The target is the molybdopterin synthase sulfur carrier subunit of jawed vertebrates: MCGSVVFFFSRPRSPDRRLFPAQVSVLYFARSAELAGLRCETLSVPRQITSLQLWEEIVKIHPRLAVIRDQVVFAVQQEYVLLGDQLLVLQPGDEVAIIPPISGG

We start from this 79-residue minibinder: SRIARIYRDLLRIAQIQNASPRRIRRIIRRLRRYLRELRRMARARGFSRAEQELIAEAIALGRIVLRLRRRLLRRRLAQ

Backbone model:
Amino acid sequence: MCGSVVFFFSRPRSPDRRLFPAQVSVLYFARSAELAGLRCETLSVPRQITSLQLWEEIVKIHPRLAVIRDQVVFAVQQEYVLLGDQLLVLQPGDEVAIIPPISGG
Amino acid sequence: SRIARIYRDLLRIAQIQNASPRRIRRIIRRLRRYLRELRRMARARGFSRAEQELIAEAIALGRIVLRLRRRLLRRRLAQ
């Protein structure tokens, strides 16, 4: 689906295989795609991560996304996820959707 | 364009948080109609490459939003 590969952002691999990162597809739509500069990408992230931490990792890569934080719909595995302390257990191939607000008139 | 109007409505629907079960059911029916229409467009001739990409993006968004709304309805009916 997404073609981006992040393998070349090296990090020390843990000897414990329970800490293997998950490669997830991040999907951007409309304003979030404009702010990120692409429609989808694959990210390597910790398998256990809070929803806020995951959002923060994405914003580190795409700082402009910070402007929609308070109104974004953050969907993981096609479920609505509130940004906060909610712990996510991610599997390889999981989808994360960044659905932006509509600019109001 | 029709595709862009559907796309914008999908974004608006995704933001709806406090809706009655009756409204959520209407939304689900609308989402199903949108997806049927978008899938028909995806099979049709005459759309530019850019339009074909937008149709595909709208279908992807619509499937996500439909699942979110169906889960919301189930939770509301279980209360």
């Amino acid at each position: 689906m997404c073609g981006s590969v992040v393998f070349f952002f090296s990090r020390p691999r843990s000897p414990d295989r329970r800490l293997f990162p998950a490669q997830v597809s991040v999907l951007y739509f409309a304003r979030s795609a404009e702010l990120a500069g692409l429609r989808c990408e694959t990210l390597s992230v910790p398998r256990q991560i809070t929803s806020l931490q995951l959002w923060e990792e994405i914003v580190k890569i795409h700082p402009r996304l910070a402007v929609i934080r308070d109104q974004v719909v953050f969907a993981v595995q096609q479920e609505y996820v509130l940004l906060g302390d909610q712990l996510l257990v991610l599997q390889p191939g999981d989808e994360v959707a960044i659905i932006p607000p509509i600019s109001g008139g | 364009s029709r595709i862009a109007r559907i796309y914008r409505d999908l974004l608006r629907i995704a933001q709806i948080q406090n809706a009655s079960p009756r409204r959520i059911r209407r939304i689900i029916r609308r989402l199903r109609r949108y997806l049927r229409e978008l899938r028909r467009m995806a099979r049709a001739r005459g759309f530019s490459r850019a339009e074909q990409e937008l149709i595909a993006e709208a279908i992807a968004l619509g499937r996500i939003v439909l699942r979110l709304r169906r889960r919301l309805l189930r939770r509301r009916l279980a209360q």

The site is a sheet bordered by loops. The target's strands offer L27, F29, V73, A75, A97 and I99, with acidic E95 alongside. Its loops supply A30, R39, Q71, the stretch from Q77 to Y80, and P100 to I102. The binder meets this surface with its first and third helices. Every structure here is a prediction, and every effect on binding is judged by computation, not measured.

We begin with R67N, in the binder's third helix, where the arginine rests against the target's Q78. The mutation is predicted to strengthen binding, and this becomes the working design. The asparagine keeps that contact and adds a hydrogen bond. Nearby, the binder's I64 leaves Q78, but its L68 and R71 engage it, and its R63 forms a salt bridge with the target's E95. A shorter side chain may let the helix settle more comfortably.

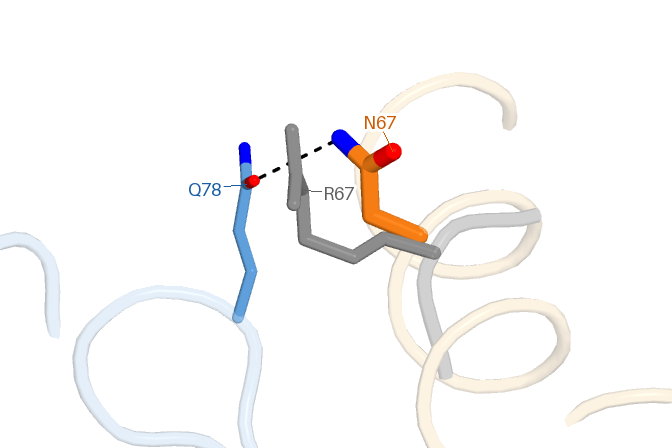
R67N beside the target's Q78, with the old side chain gray, the new one orange and target residues blue. The close-ups each come from a single predicted structure, whose polar contacts are dashed; the text counts only contacts that most of the models share.

Next come Q15Y and I64V. In the first helix, Q15 hydrogen-bonds to the target's backbone at Q71 and P100 and leans on V73, while I64 lies on the target's F29 and A97. By the model, the pair is more likely to bind, so we keep both. The tyrosine adds backbone hydrogen bonds at the target's V73 and I99 and packs against P100 and P101. The valine only grazes the sheet, and the binder's N67 and R71 lose their hydrogen bonds to the target's Q78. Broader contact at 15 could help, but we cannot separate the mutations.

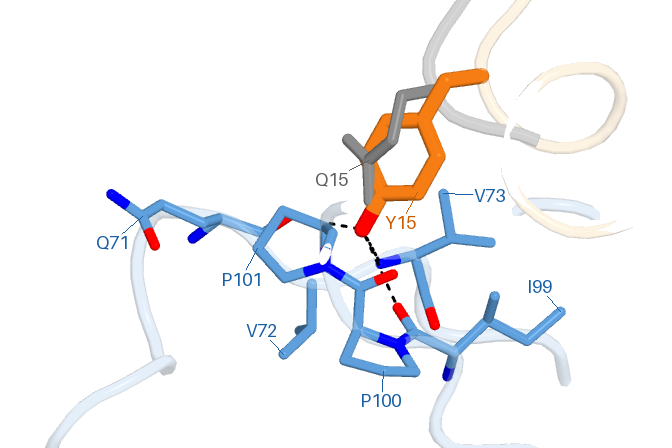
Q15Y among the target's Q71 to V73 and I99 to P101.

Now take I3P, Y15Q and I28V. Neither isoleucine has lasting contact with the target, whereas Y15 has the network we just saw. This design is predicted to weaken binding, and we set it aside. The glutamine retains only the backbone hydrogen bond to the target's P100. That loss may matter, but so may a proline in the first helix or altered packing within the binder.

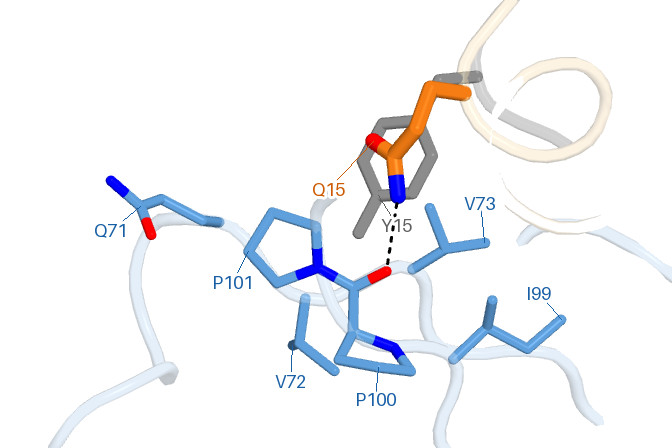
Y15Q with the target's Q71 to V73 and I99 to P101.

Also in the first helix, we have Y7M and L11K. Y7 sits on the target's A30 and hydrogen-bonds to its backbone, and L11 brushes A30, I99, P100 and I102. The result is much less likely to bind, by the model. Methionine cannot replace the tyrosine's hydroxyl, and the lysine, though it lies on the target's P100, brings charge to a nonpolar patch. Either could be costly, as could the loss of the binder's R63 salt bridge.

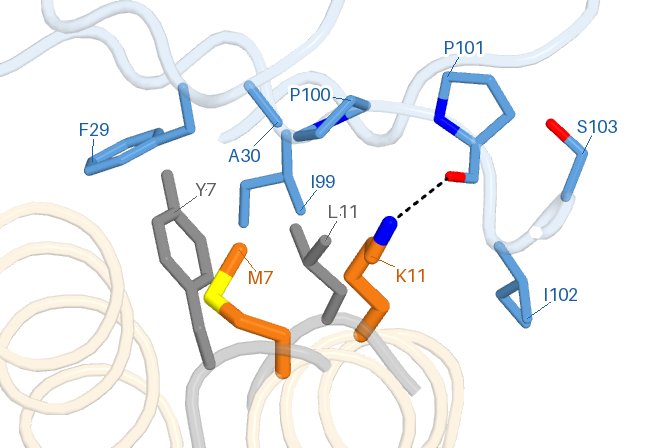
L11K and Y7M near the target's F29, A30 and I99 to S103.

V64T changes a residue that lightly touches the target's L27, F29, A97 and I99. Predicted binding weakens sharply. Threonine has nearly the same shape and keeps those light contacts, also brushing the target's Q78. The likely trouble is a hydroxyl replacing a methyl group in greasy surroundings, where it sheds water without finding a partner.

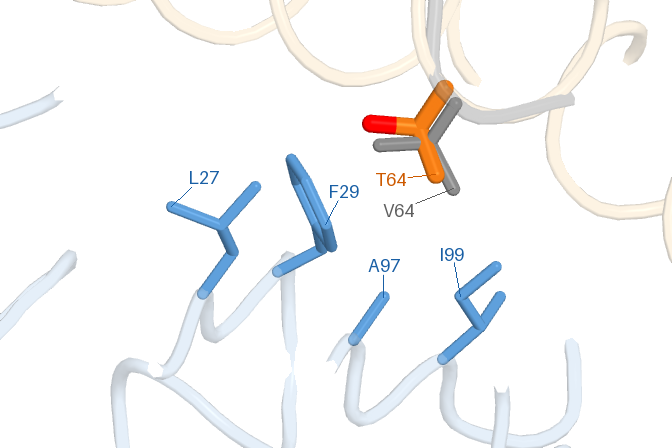
V64T over the target's L27, F29, A97 and I99.

Consider E53L, A60I and L68S, all in the third helix. E53 skims the target's R39, A60 sits on its F29, and L68 nestles among its A75, Q78, E79 and Y80. The model makes this design far less likely to bind. L53 loses touch with the target, I60 stays on F29, and S68 reaches only Y80. The binder's R69 also loses its hydrogen bond to Y80. Serine probably leaves a hollow, though the other mutations may contribute.

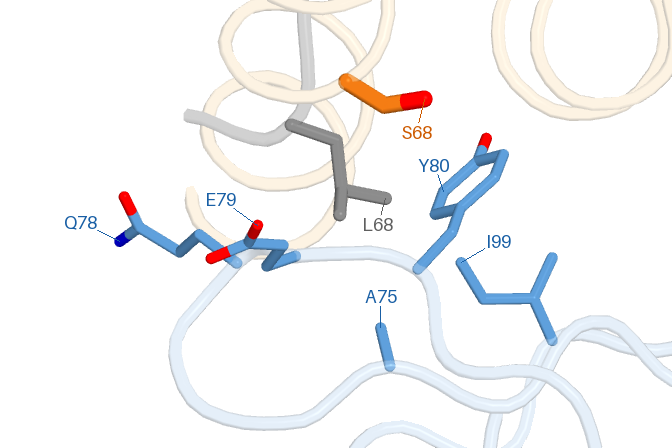
L68S beside the target's A75, Q78 to Y80 and I99.

The following design combines A60I with R63L and V65I. A60 rests on the target's F29, R63 pairs with its E95, and V65 just reaches its I99. Together they are predicted to weaken binding greatly. The F29 contact survives, but L63 exchanges the salt bridge for a faint touch on the target's F8, and I65 has no stable contact. Losing the charge pair and crowding position 60 are both plausible causes.

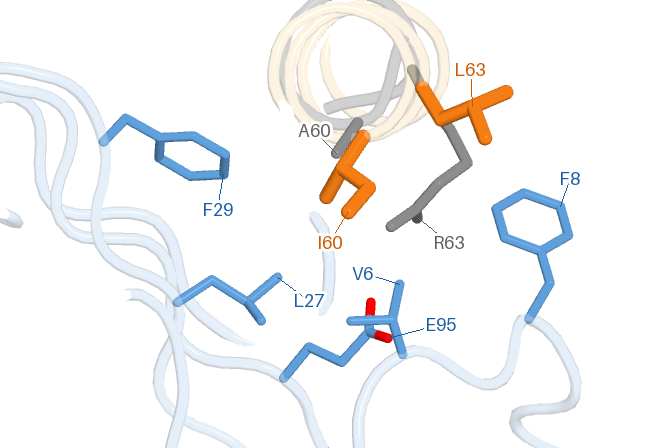
A60I and R63L facing the target's V6, F8, L27, F29 and E95.

What about L77A, where the leucine has no persistent contact with the target? It is less likely to bind, by the model. The alanine has none either, and the binder's Q17 even gains contact with the target's Y80. The contacts don't explain this result.

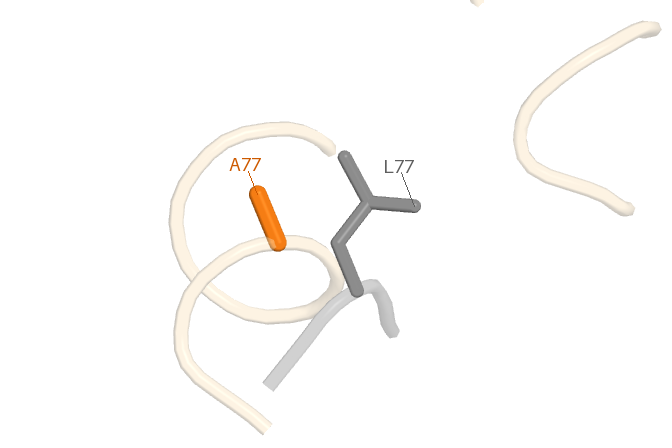
L77A, with no target residue close enough to draw.

We turn to V65I, L68F and R71E. V65 grazes the target's I99, L68 fills its niche beside Y80, and R71 lies along Q78 and forms a salt bridge with E79. Here the prediction is for much weaker binding. Phenylalanine keeps the leucine's partners, but I65 loses contact and E71 touches only Q78. The binder's A60, N67 and R69 lose contacts too. Perhaps the ring pushes the helix outward, or the new glutamate repels the target's E79.

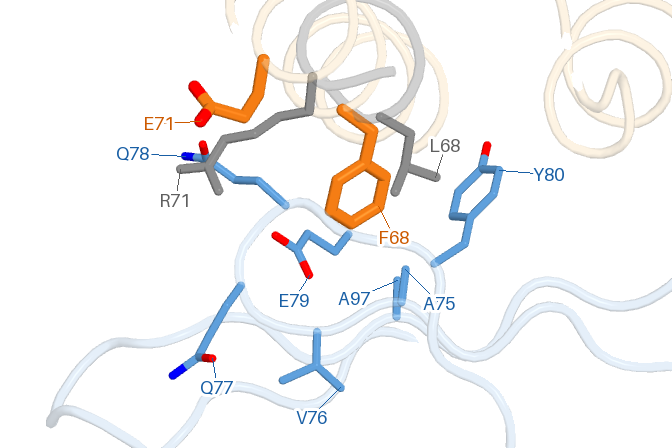
L68F and R71E against the target's A75 to Y80 and A97.

Then we have A60L, L68Y and R69F. A60 is on the target's F29, L68 spans its A75 and Q78 to Y80, and R69 hydrogen-bonds to its Y80. Binding becomes far less likely, by the model. L60 reaches the target's M1 as well as F29, but Y68 keeps only Y80, and F69 has no steady partner. These bulky groups may fit poorly, and phenylalanine cannot supply the hydrogen bond.

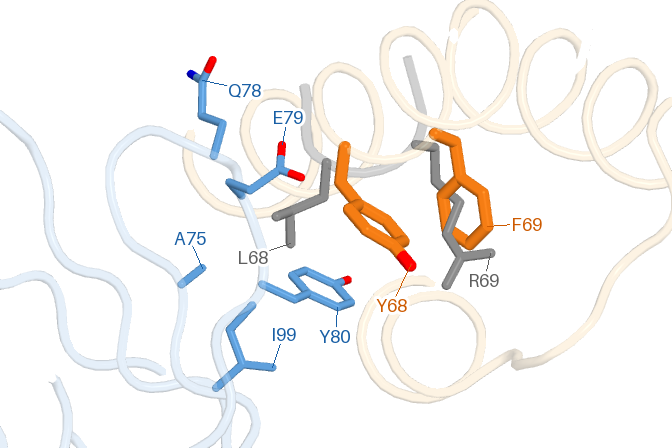
L68Y and R69F near the target's A75, Q78 to Y80 and I99.

Next are Y15Q, A60T and R69Q. Y15 holds the target's backbone around V73 and P100, A60 meets its F29, and R69 bonds to its Y80. This combination is predicted to strengthen binding and becomes the working design. T60 stays on F29, Q69 preserves the hydrogen bond, and the binder's Q17 gains contact with Y80. Q15 merely brushes its neighbours, so the tyrosine's network is evidently dispensable here. Threonine or Q69 may fit better, but neither is tested alone.

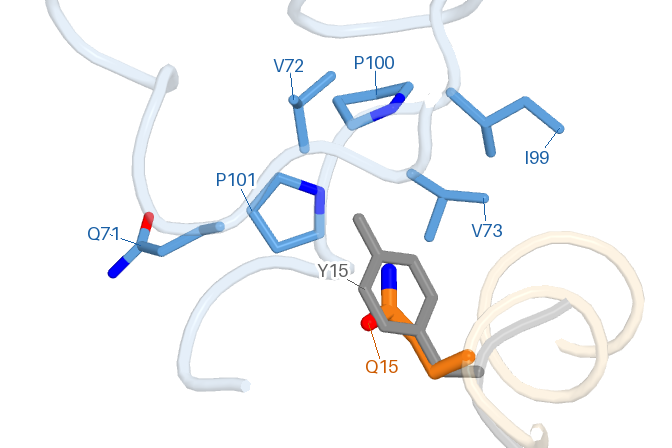
Y15Q alongside the target's Q71 to V73 and I99 to P101.

R8M replaces a first-helix arginine lying against the target's I102. Predicted binding is essentially unchanged, so the arginine stays. Methionine touches I102 only lightly, which suggests this contact contributes little.

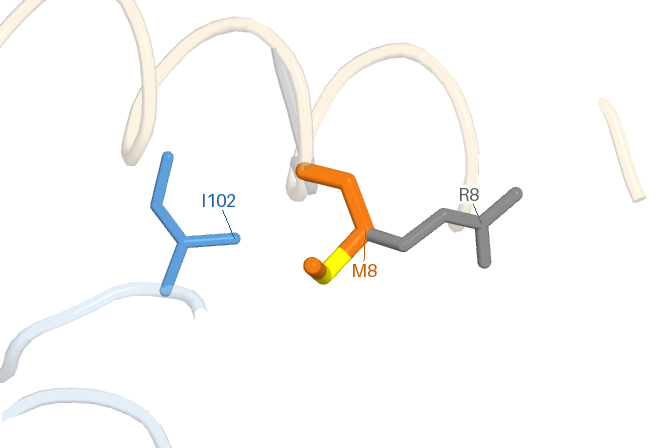
R8M next to the target's I102.

In L10Q with V64I, the leucine has no regular target contact, and the valine skims the sheet around the target's F29 and A97. The design is about as likely to bind, by the model, and is not kept. Q10 remains out of contact, while I64 packs more firmly on F29 and A97. Position 64 seems to accept either hydrophobic residue.

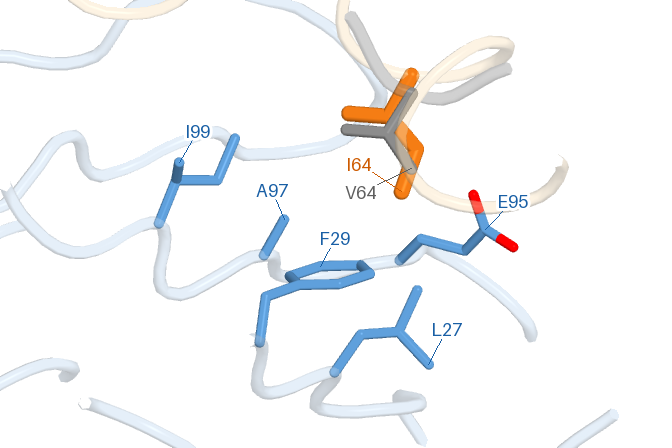
V64I above the target's L27, F29, E95, A97 and I99.

L61A trims a third-helix leucine that covers the target's F29 and I99. The model sees no real change in binding, and we retain leucine. Alanine still meets F29, so reaching I99 from here appears optional.

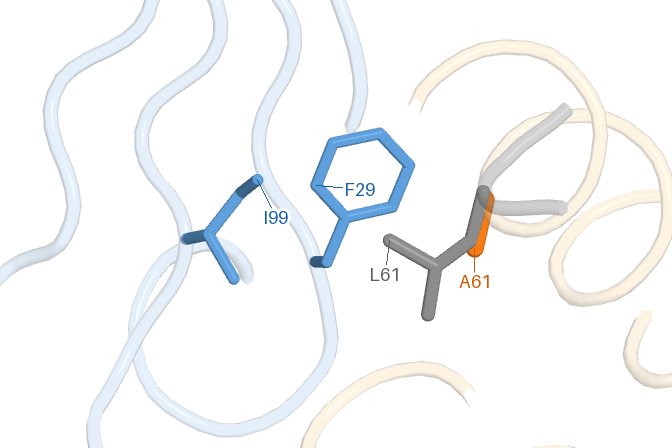
L61A with the target's F29 and I99.

Now for N67V and R71Q. N67 rests on the target's Q78, and R71 pairs with its E79. Predicted binding holds level, and the working design stands. Valine keeps the Q78 contact, and the new glutamine hydrogen-bonds to E79. Position 67 apparently need not be polar, nor 71 charged.

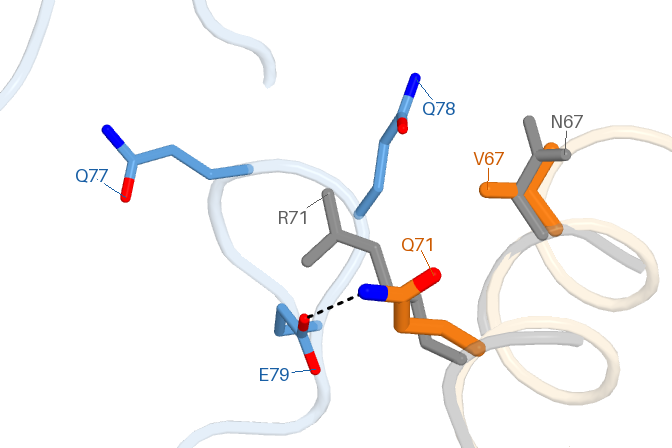
R71Q and N67V beside the target's Q77 to E79.

E53Q and R71Y replace a glutamate grazing the target's R39 and the arginine paired with its E79. They are predicted neither to strengthen nor to weaken binding, and we leave them out. Q53 still grazes R39, and Y71 packs on E79. The binder's R75 also loses its salt bridge to E79, while its L72 gains contact with the target's Y80. Packing may make up for the lost charge pairs.

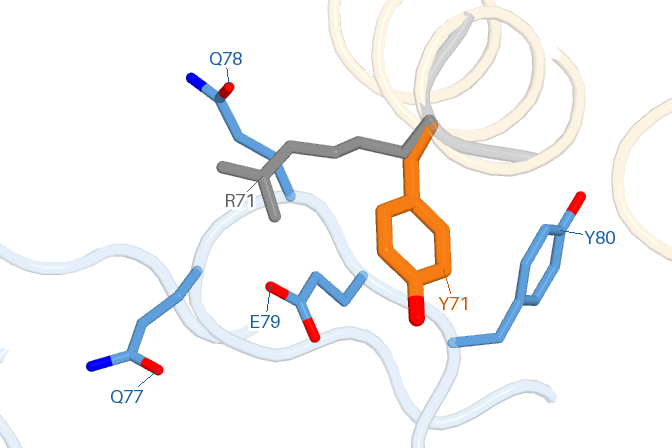
R71Y against the target's Q77 to Y80.

The best design overall carries A60T, I64V, R67N and R69Q, with glutamine restored at 15. By the model, it is far more likely to bind than the starting design, and its interface is predicted with confidence.

Its sequence is: SRIARIYRDLLRIAQIQNASPRRIRRIIRRLRRYLRELRRMARARGFSRAEQELIAEAITLGRVVLNLQRRLLRRRLAQ

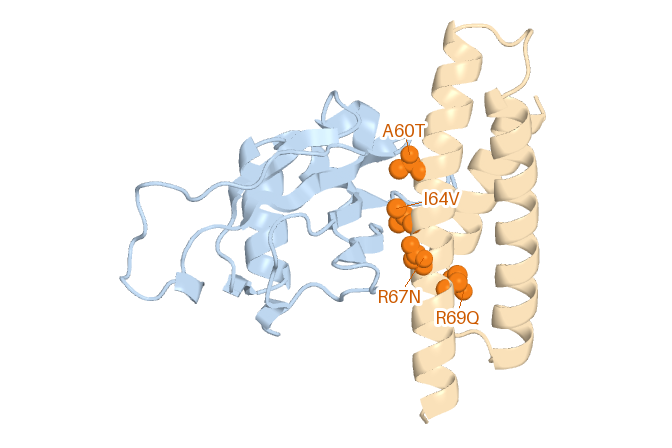
The final complex, with the target pale blue, the binder pale orange and side chains that differ from the start as orange spheres.

So what does this target want? The predictions favor a third helix fitted closely over the target's sheet, with valine or isoleucine at binder position 64 and a small residue, alanine or threonine, at 60 against the target's F29. They favor leucine at 68 beside the target's A75 and Y80, a hydrogen-bonding side chain at 69, a compact one at 67, and R63 facing the target's E95. In the first helix, they favor keeping Y7 on the target's A30 backbone and L11 on its P100 and I102. Binder positions 8, 15, 61 and 71 look more forgiving.

The clearest things to avoid, by the model, are a hydroxyl at 64 and trimming L77, even though that leucine lies off the interface. Bulk at 60, serine or rings at 68, lysine at 11 and glutamate at 71 also accompany much weaker predicted binding, though always alongside other mutations.